Designing a minibinder against the universal stress protein UspA12

This site on UspA12, from Methanosarcinaceae, posed a mixed chemical problem: a binder had to cover nonpolar side chains on a helix and sheet, satisfy the backbone of a strand, and accommodate the charged groups around them. All structures and effects described here were predicted, and none was measured.

Target sequence: MMSEFYRNIVIATDGSENSLKAISYGIEIAKLSGATVHALYVIDITSFSSIPMDAGWEAIYDTLRGEGEKAISMVQERGKVSGVEVREVLLEGHPSNEIINFAEKNNADLIVVGTLGKTGLDRFLMGSVAEKVVRGSKVPVLVVRSEKQD

Starting binder, 66 residues: MEEDEKYFYVVTERNDDDIFREIFEGEDEEELRRILLILRILRQLIKRNGEPLYLNINGVLFELIP

Predicted complex (target, then binder):
Amino acid sequence: MMSEFYRNIVIATDGSENSLKAISYGIEIAKLSGATVHALYVIDITSFSSIPMDAGWEAIYDTLRGEGEKAISMVQERGKVSGVEVREVLLEGHPSNEIINFAEKNNADLIVVGTLGKTGLDRFLMGSVAEKVVRGSKVPVLVVRSEKQD
Amino acid sequence: MEEDEKYFYVVTERNDDDIFREIFEGEDEEELRRILLILRILRQLIKRNGEPLYLNINGVLFELIP
Repeated sequence: MMSEFYRNIVIATDGSENSLKAISYGIEIAKLSGATVHALYVIDITSFSSIPMDAGWEAIYDTLRGEGEKAISMVQERGKVSGVEVREVLLEGHPSNEIINFAEKNNADLIVVGTLGKTGLDRFLMGSVAEKVVRGSKVPVLVVRSEKQD
Repeated sequence: MEEDEKYFYVVTERNDDDIFREIFEGEDEEELRRILLILRILRQLIKRNGEPLYLNINGVLFELIP
């Protein structure tokens, strides 16, 4: 019964520690609902345009790609331990747009993102990507707040 | 700030069903069932972990507390 309503969950990670708790919650929700997880990292190509470095773009890109691959591989590892199918997705573009578009195209039932913030009703210390996903998504968005900041 | 209070709606297990029915009044019944399913799962996790979760639906951010 639950698998009829939940097919796809997108876990969007930026590779930072503020996404670690979100990954754990996303995997557990997928386990309880029978959904497949799409572990999504977006290489932010707009960061290149704000840094006019012709000779360095390939090295910067390779570094970001490597960090993205590491981040989505960690989601895969946690999914494997929990018996959850995880598909690794590495995209390039404007992060919030790519997350929203991917979720809609793949009929996601939920997007999971992490953020930093104090407990209670304090304003989220969301990065601009997480805030834009929350504001622009027609797919429900679970925001998981990290309690520690490194 | 008032924006935090304007966009946060504190939801307990006792009243979440009524709140989400009101929000989805006149909407697709299947969409409501999906929302209620996620709420049930999130409540299980909130009870187990003892901390709130935040769910955004249609531009409204809900703080789900124990």

The binder laid its second helix across the target's Tyr25, Ile29 and Tyr6, and paired its second strand with the target's Val141 and Val143. Each trial edited the incumbent, the best design so far, and was compared with it.

Trial 1 changed binder Leu45 to Tyr, where leucine had rested on the target's Tyr25 and Ile29. The edit was predicted to be severely deleterious and was dropped. No reliable binding arrangement emerged, perhaps because this nonpolar patch could not accommodate a ring tipped with a hydroxyl.

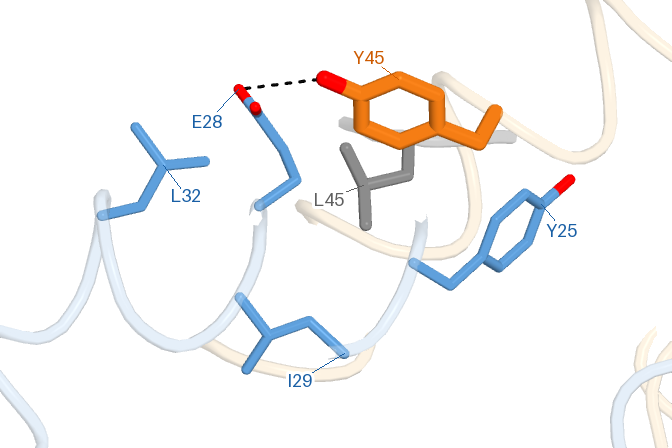
Leu45 to Tyr near target Tyr25, Glu28, Ile29 and Leu32, with the old side chain gray, the new one orange and target residues blue. These views use one predicted model apiece and draw its polar contacts as dashes; the description keeps to bonds found in a majority of the models.

Trial 2 changed Ile38 to Tyr, at a helix position touching target Tyr6. The prediction was neutral, so the incumbent stayed. Tyrosine reached target Ile9, Ile29 and Ser33 and hydrogen-bonded to Asp109, but the binder shifted and its Leu37 left target Phe5 and Tyr6. Gains and losses probably cancelled.

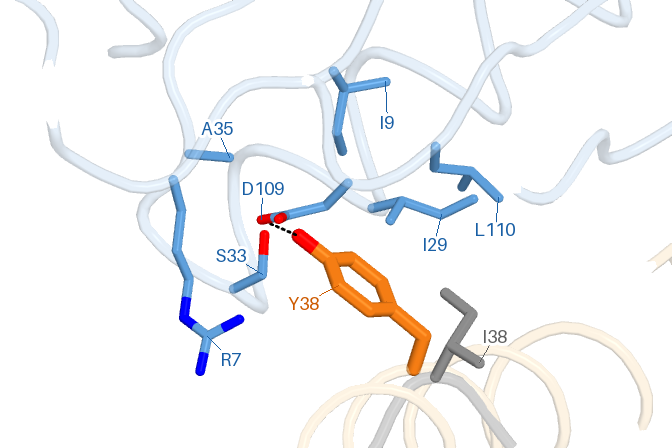
Ile38 to Tyr, with target Ile9, Ile29, Ser33 and Asp109.

In trial 3, the edit was Gln44 to Asp, replacing a helix residue that only grazed target Leu32. The modelled interface was essentially unchanged, and the edit was set aside. Aspartate made no lasting contact, suggesting that little depended on this side chain.

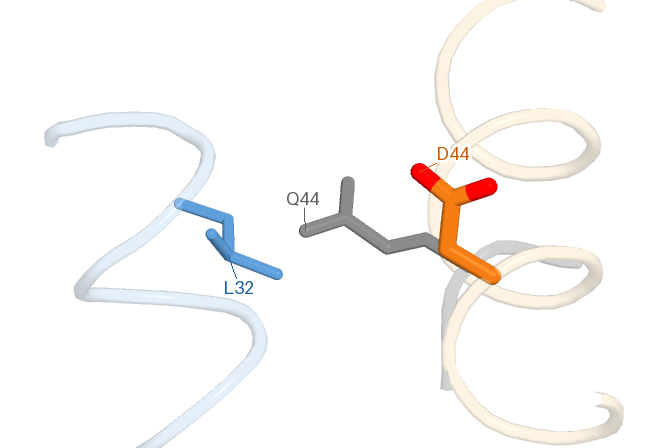
Gln44 to Asp, with target Leu32.

Trial 4 changed Leu45 to Phe, again over target Tyr25 and Ile29. This was predicted to be neutral and was not kept. Phenylalanine retained both partners and added target Glu28, though binder Ile41 and Leu42 lost some packing. Since a plain ring was tolerated, tyrosine's hydroxyl was the likelier problem in trial 1.

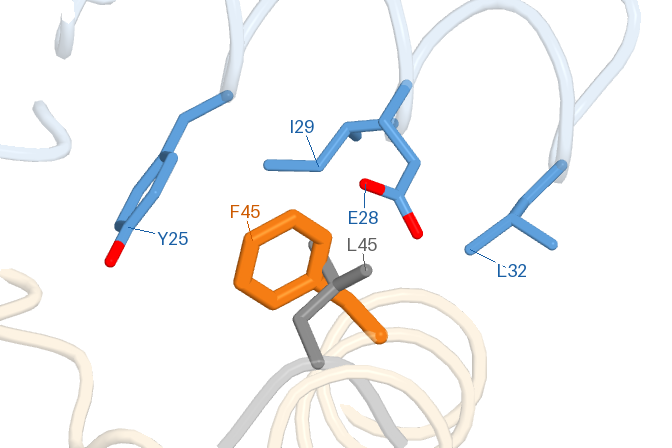
Leu45 to Phe, with target Tyr25, Glu28, Ile29 and Leu32.

Trial 5 made the edit Glu63 to Asp in the binder's third strand, where glutamate had no consistent target partner. The modelled interface deteriorated, and glutamate stayed. Aspartate found no partner either, and small contact changes elsewhere offered no clear explanation. Its poorer fit to strand conformations may have contributed.

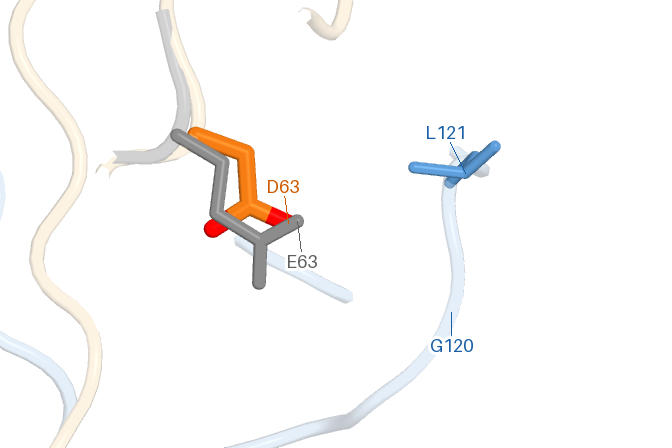
Glu63 to Asp, with target Gly120 and Leu121.

Trial 6 combined Arg34 to Lys with Leu37 to Glu. Arginine had touched target Phe5 while lying near the like-charged Arg7, and leucine had covered target Phe5 and Tyr6. The pair was predicted to improve binding and became the incumbent. Lys34 kept Phe5 and made a backbone hydrogen bond with Tyr6, while Glu37 lay against Tyr6 and hydrogen-bonded to target Ser3. Reduced repulsion and new polar bonds may both have helped, but neither edit was tested alone.

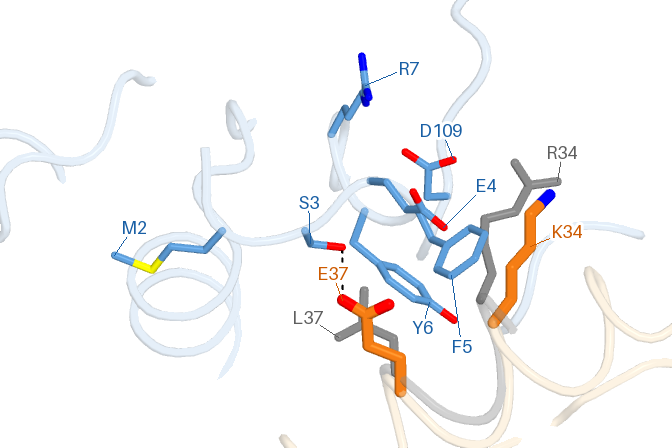
Arg34 to Lys and Leu37 to Glu, with target Ser3, Phe5, Tyr6 and Arg7.

Trial 7 changed Leu53 to Lys, at a strand position contacting target Tyr25 and Leu142. It was predicted to impair binding greatly and was discarded. Lysine touched Tyr25 and target Val144 but left Leu142, and binder Asn49 and Glu51 lost their hydrogen bonds to Tyr25. A charge in this greasy junction probably unsettled the surrounding network.

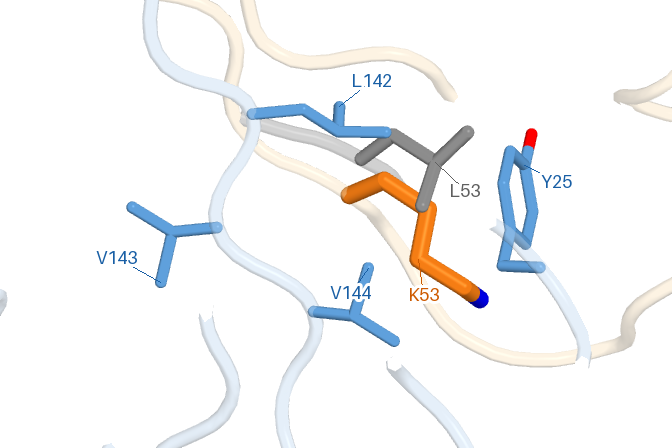
Leu53 to Lys, with target Tyr25, Leu142, Val143 and Val144.

In trial 8, the edit was Ile38 to Leu, beside target Tyr6. The modelled interface improved, and leucine was carried forward. It kept Tyr6 and also reached target Leu110, while binder Phe8 met target Arg123. Branching farther from the backbone seemingly extended the nonpolar contact without the displacement that tyrosine had caused.

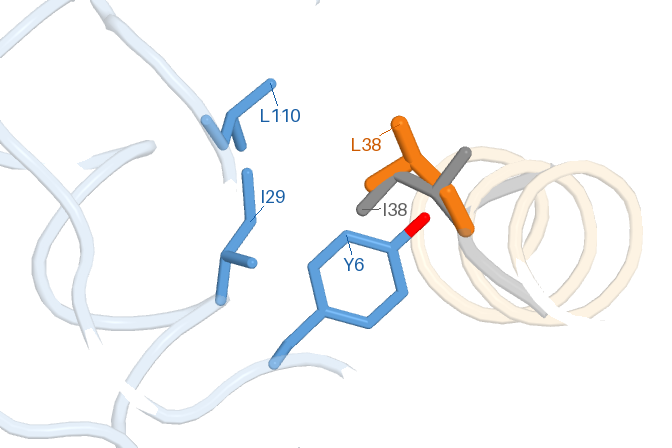
Ile38 to Leu, with target Tyr6, Ile29 and Leu110.

Trial 9 changed Ile35 to Phe, where the helix had only brushed target Tyr6. The edit was predicted to be deleterious, leaving the incumbent in place. The ring reached target Pro140, but binder Ile57 lost that same partner, and binder Lys34 and Phe8 lost target Asp109 and Arg123, respectively. The added bulk apparently displaced useful contacts.

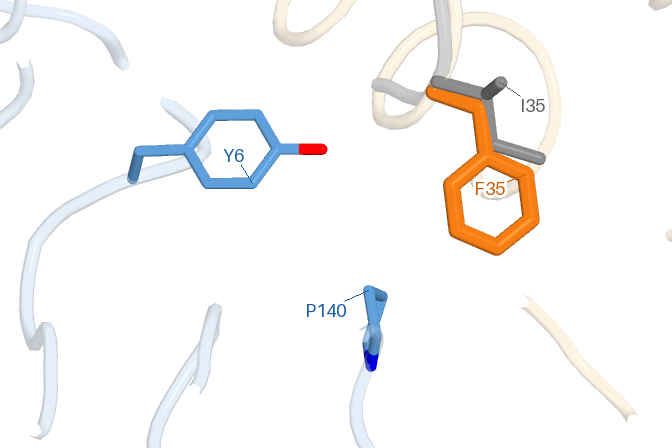
Ile35 to Phe, with target Tyr6 and Pro140.

Trial 10 made the edit Glu3 to Ile in the binder's N-terminal loop, where glutamate had no persistent contact with the target. This was predicted to be beneficial and gave a new incumbent. Isoleucine had no persistent contact either, so the contacts left the gain unexplained.

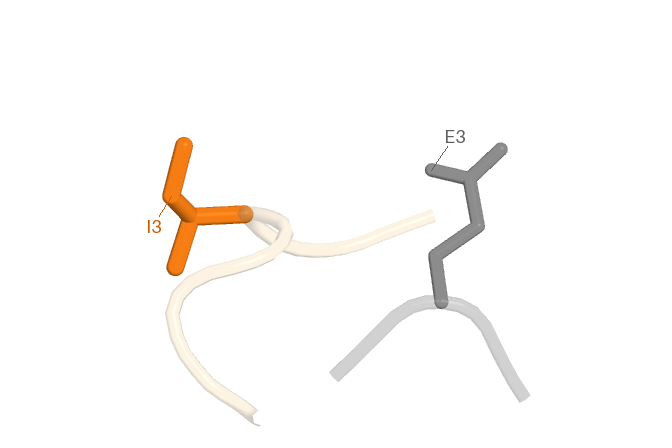
Glu3 to Ile, with the old binder laid onto the new pose and no target residue near enough to draw.

Trial 11 changed Leu55 to Val, replacing a strand residue in faint contact with target Leu110, Val141 and Leu142. Predicted binding held level, and leucine stayed. Valine settled against Leu142, and binder Leu38 gained target Pro140, but binder Ile41, Leu42 and Tyr54 each lost packing. The smaller residue seemed merely to redistribute contacts.

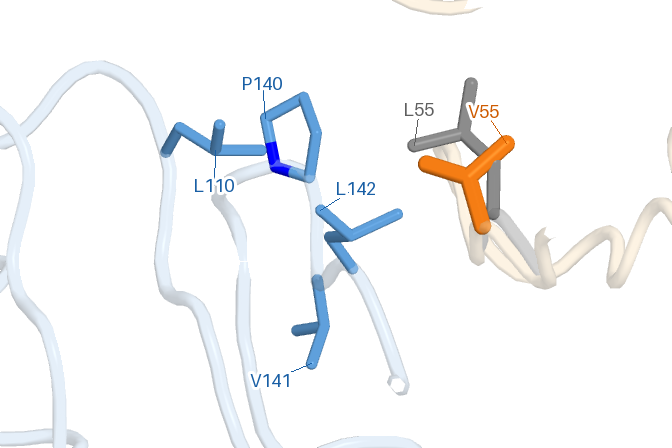
Leu55 to Val, with target Leu110, Pro140, Val141 and Leu142.

Trial 12 paired Asn49 to His with Asn56 to Gln. Asn49 had touched and hydrogen-bonded to target Tyr25, while Asn56 had touched target Val134 and paired backbones with Val141. The combination was predicted to be neutral and was not adopted. Histidine stayed against Tyr25 but bonded to target Glu28 instead. Glutamine kept the old contacts and added hydrogen bonds to the backbone of target Val134 and Ser137. Losses at binder Ile41, Glu51 and Tyr54 may have offset these additions.

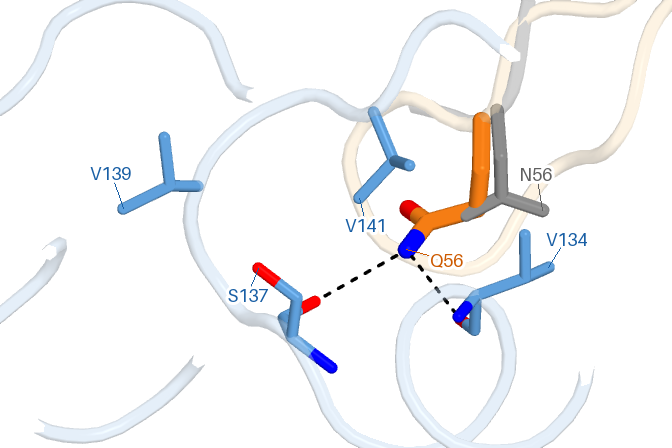
Asn56 to Gln, with target Val134, Ser137, Val139 and Val141.

In trial 13, the edit was Glu2 to Pro, at a loop position that skimmed target Arg135. The modelled interface neither improved nor deteriorated, so glutamate remained. Proline only grazed target Glu131 and Arg135, consistent with a peripheral role.

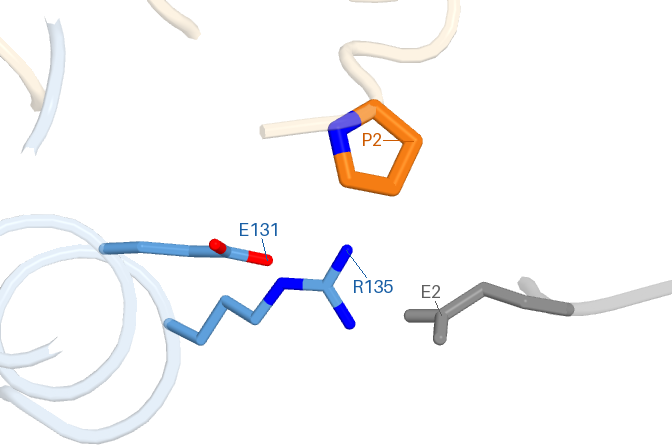
Glu2 to Pro, with the old binder laid onto the new pose, near target Glu131 and Arg135.

Trial 14 tested Asn49 to His alone, replacing the amide bonded to target Tyr25. The prediction was neutral, and the incumbent stood. Histidine lay against Tyr25 and target Glu28 and hydrogen-bonded to the latter, apparently an even exchange of polar partners.

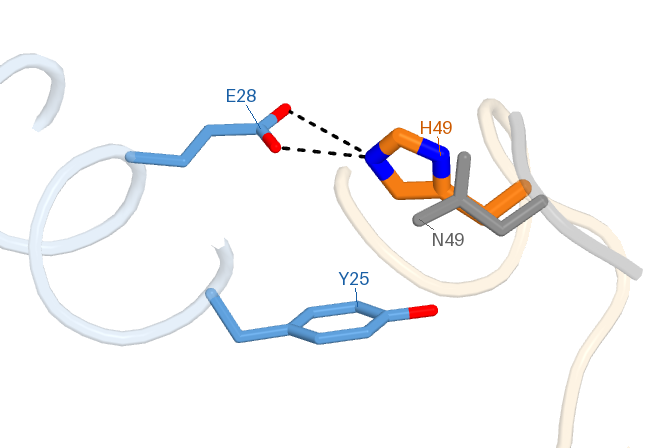
Asn49 to His, with target Tyr25 and Glu28.

Trial 15 tested Asn56 to Gln alone, where asparagine met target Val134 and Val141. It was predicted to impair binding and was dropped. Glutamine again kept those contacts and added the backbone bonds to target Val134 and Ser137. Ordering a longer side chain may have cost more than the bonds returned, though the contacts did not explain why the edit was tolerated alongside His49.

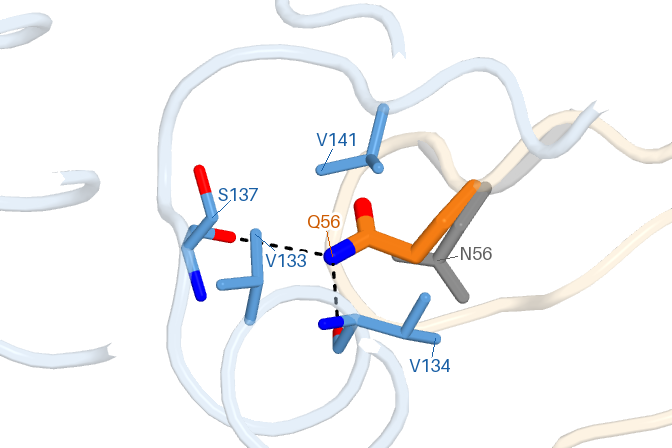
Asn56 to Gln, with target Val133, Val134, Ser137 and Val141.

Trial 16 combined Glu30 to Arg with Ile41 to Met, helix positions that had touched target Phe5 and target Ile29 and Leu32, respectively. The pair was predicted to be neutral and was not kept. Arginine retained Phe5, and methionine added target Tyr6 and Ser33 to its partners. Methionine's flexibility may have offset its wider reach, but the two effects could not be separated.

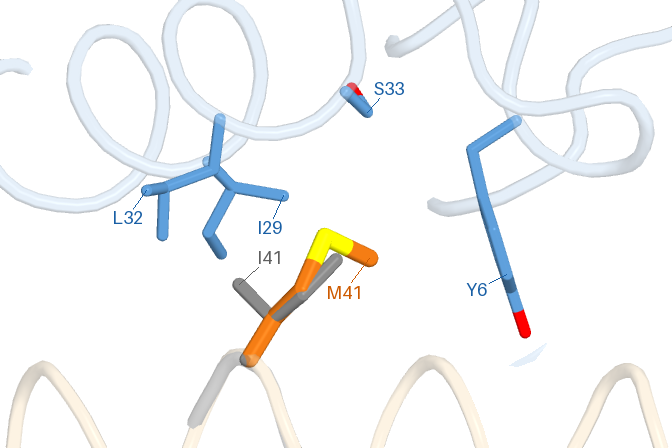
Ile41 to Met, with target Tyr6, Ile29, Leu32 and Ser33.

The best design came from trial 10 and carried Glu3 to Ile, Arg34 to Lys, Leu37 to Glu and Ile38 to Leu. Its modelled interface was confidently predicted and greatly improved over the start.

Final binder: MEIDEKYFYVVTERNDDDIFREIFEGEDEEELRKILELLRILRQLIKRNGEPLYLNINGVLFELIP

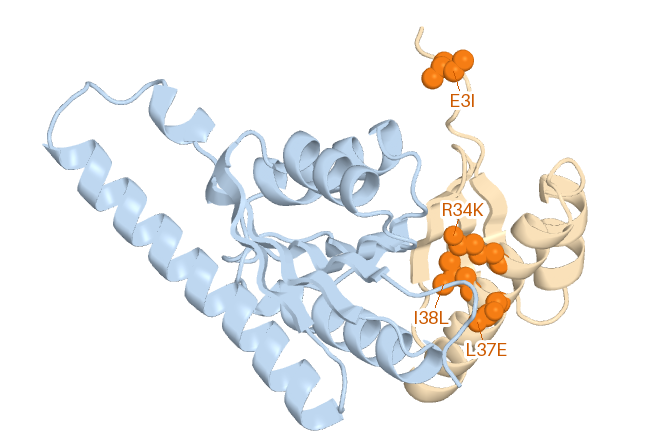
The final complex, with the target pale blue, the binder pale orange and side chains differing from the start as orange spheres.

The predictions favored a nonpolar core of binder Leu38, Ile41, Leu42, Leu45 and Leu53, covering target Tyr6, Tyr25, Ile29, Leu32, Leu110 and Leu142. Beside it, binder Tyr54 and Asn56 paired backbones with target Val143 and Val141, and Ile57 covered target Pro140.

Polar residues suited the rim. Binder Lys34 and Glu37, favored as a pair, engaged the target's N-terminal loop, with Lys34 also forming a salt bridge to target Asp109. Binder Arg48 and Glu51 complemented target Glu28 and Lys21, while Asn49 and Glu51 hydrogen-bonded to target Tyr25. Away from the contacts, isoleucine was preferred at binder position 3 and glutamate at 63, for unclear reasons.

The predictions weighed most heavily against tyrosine at binder position 45 and lysine at 53, and also against phenylalanine at 35 and glutamine alone at 56. They favored well-fitted aliphatic side chains in the core, and extra contacts alone were no assurance of better predicted binding.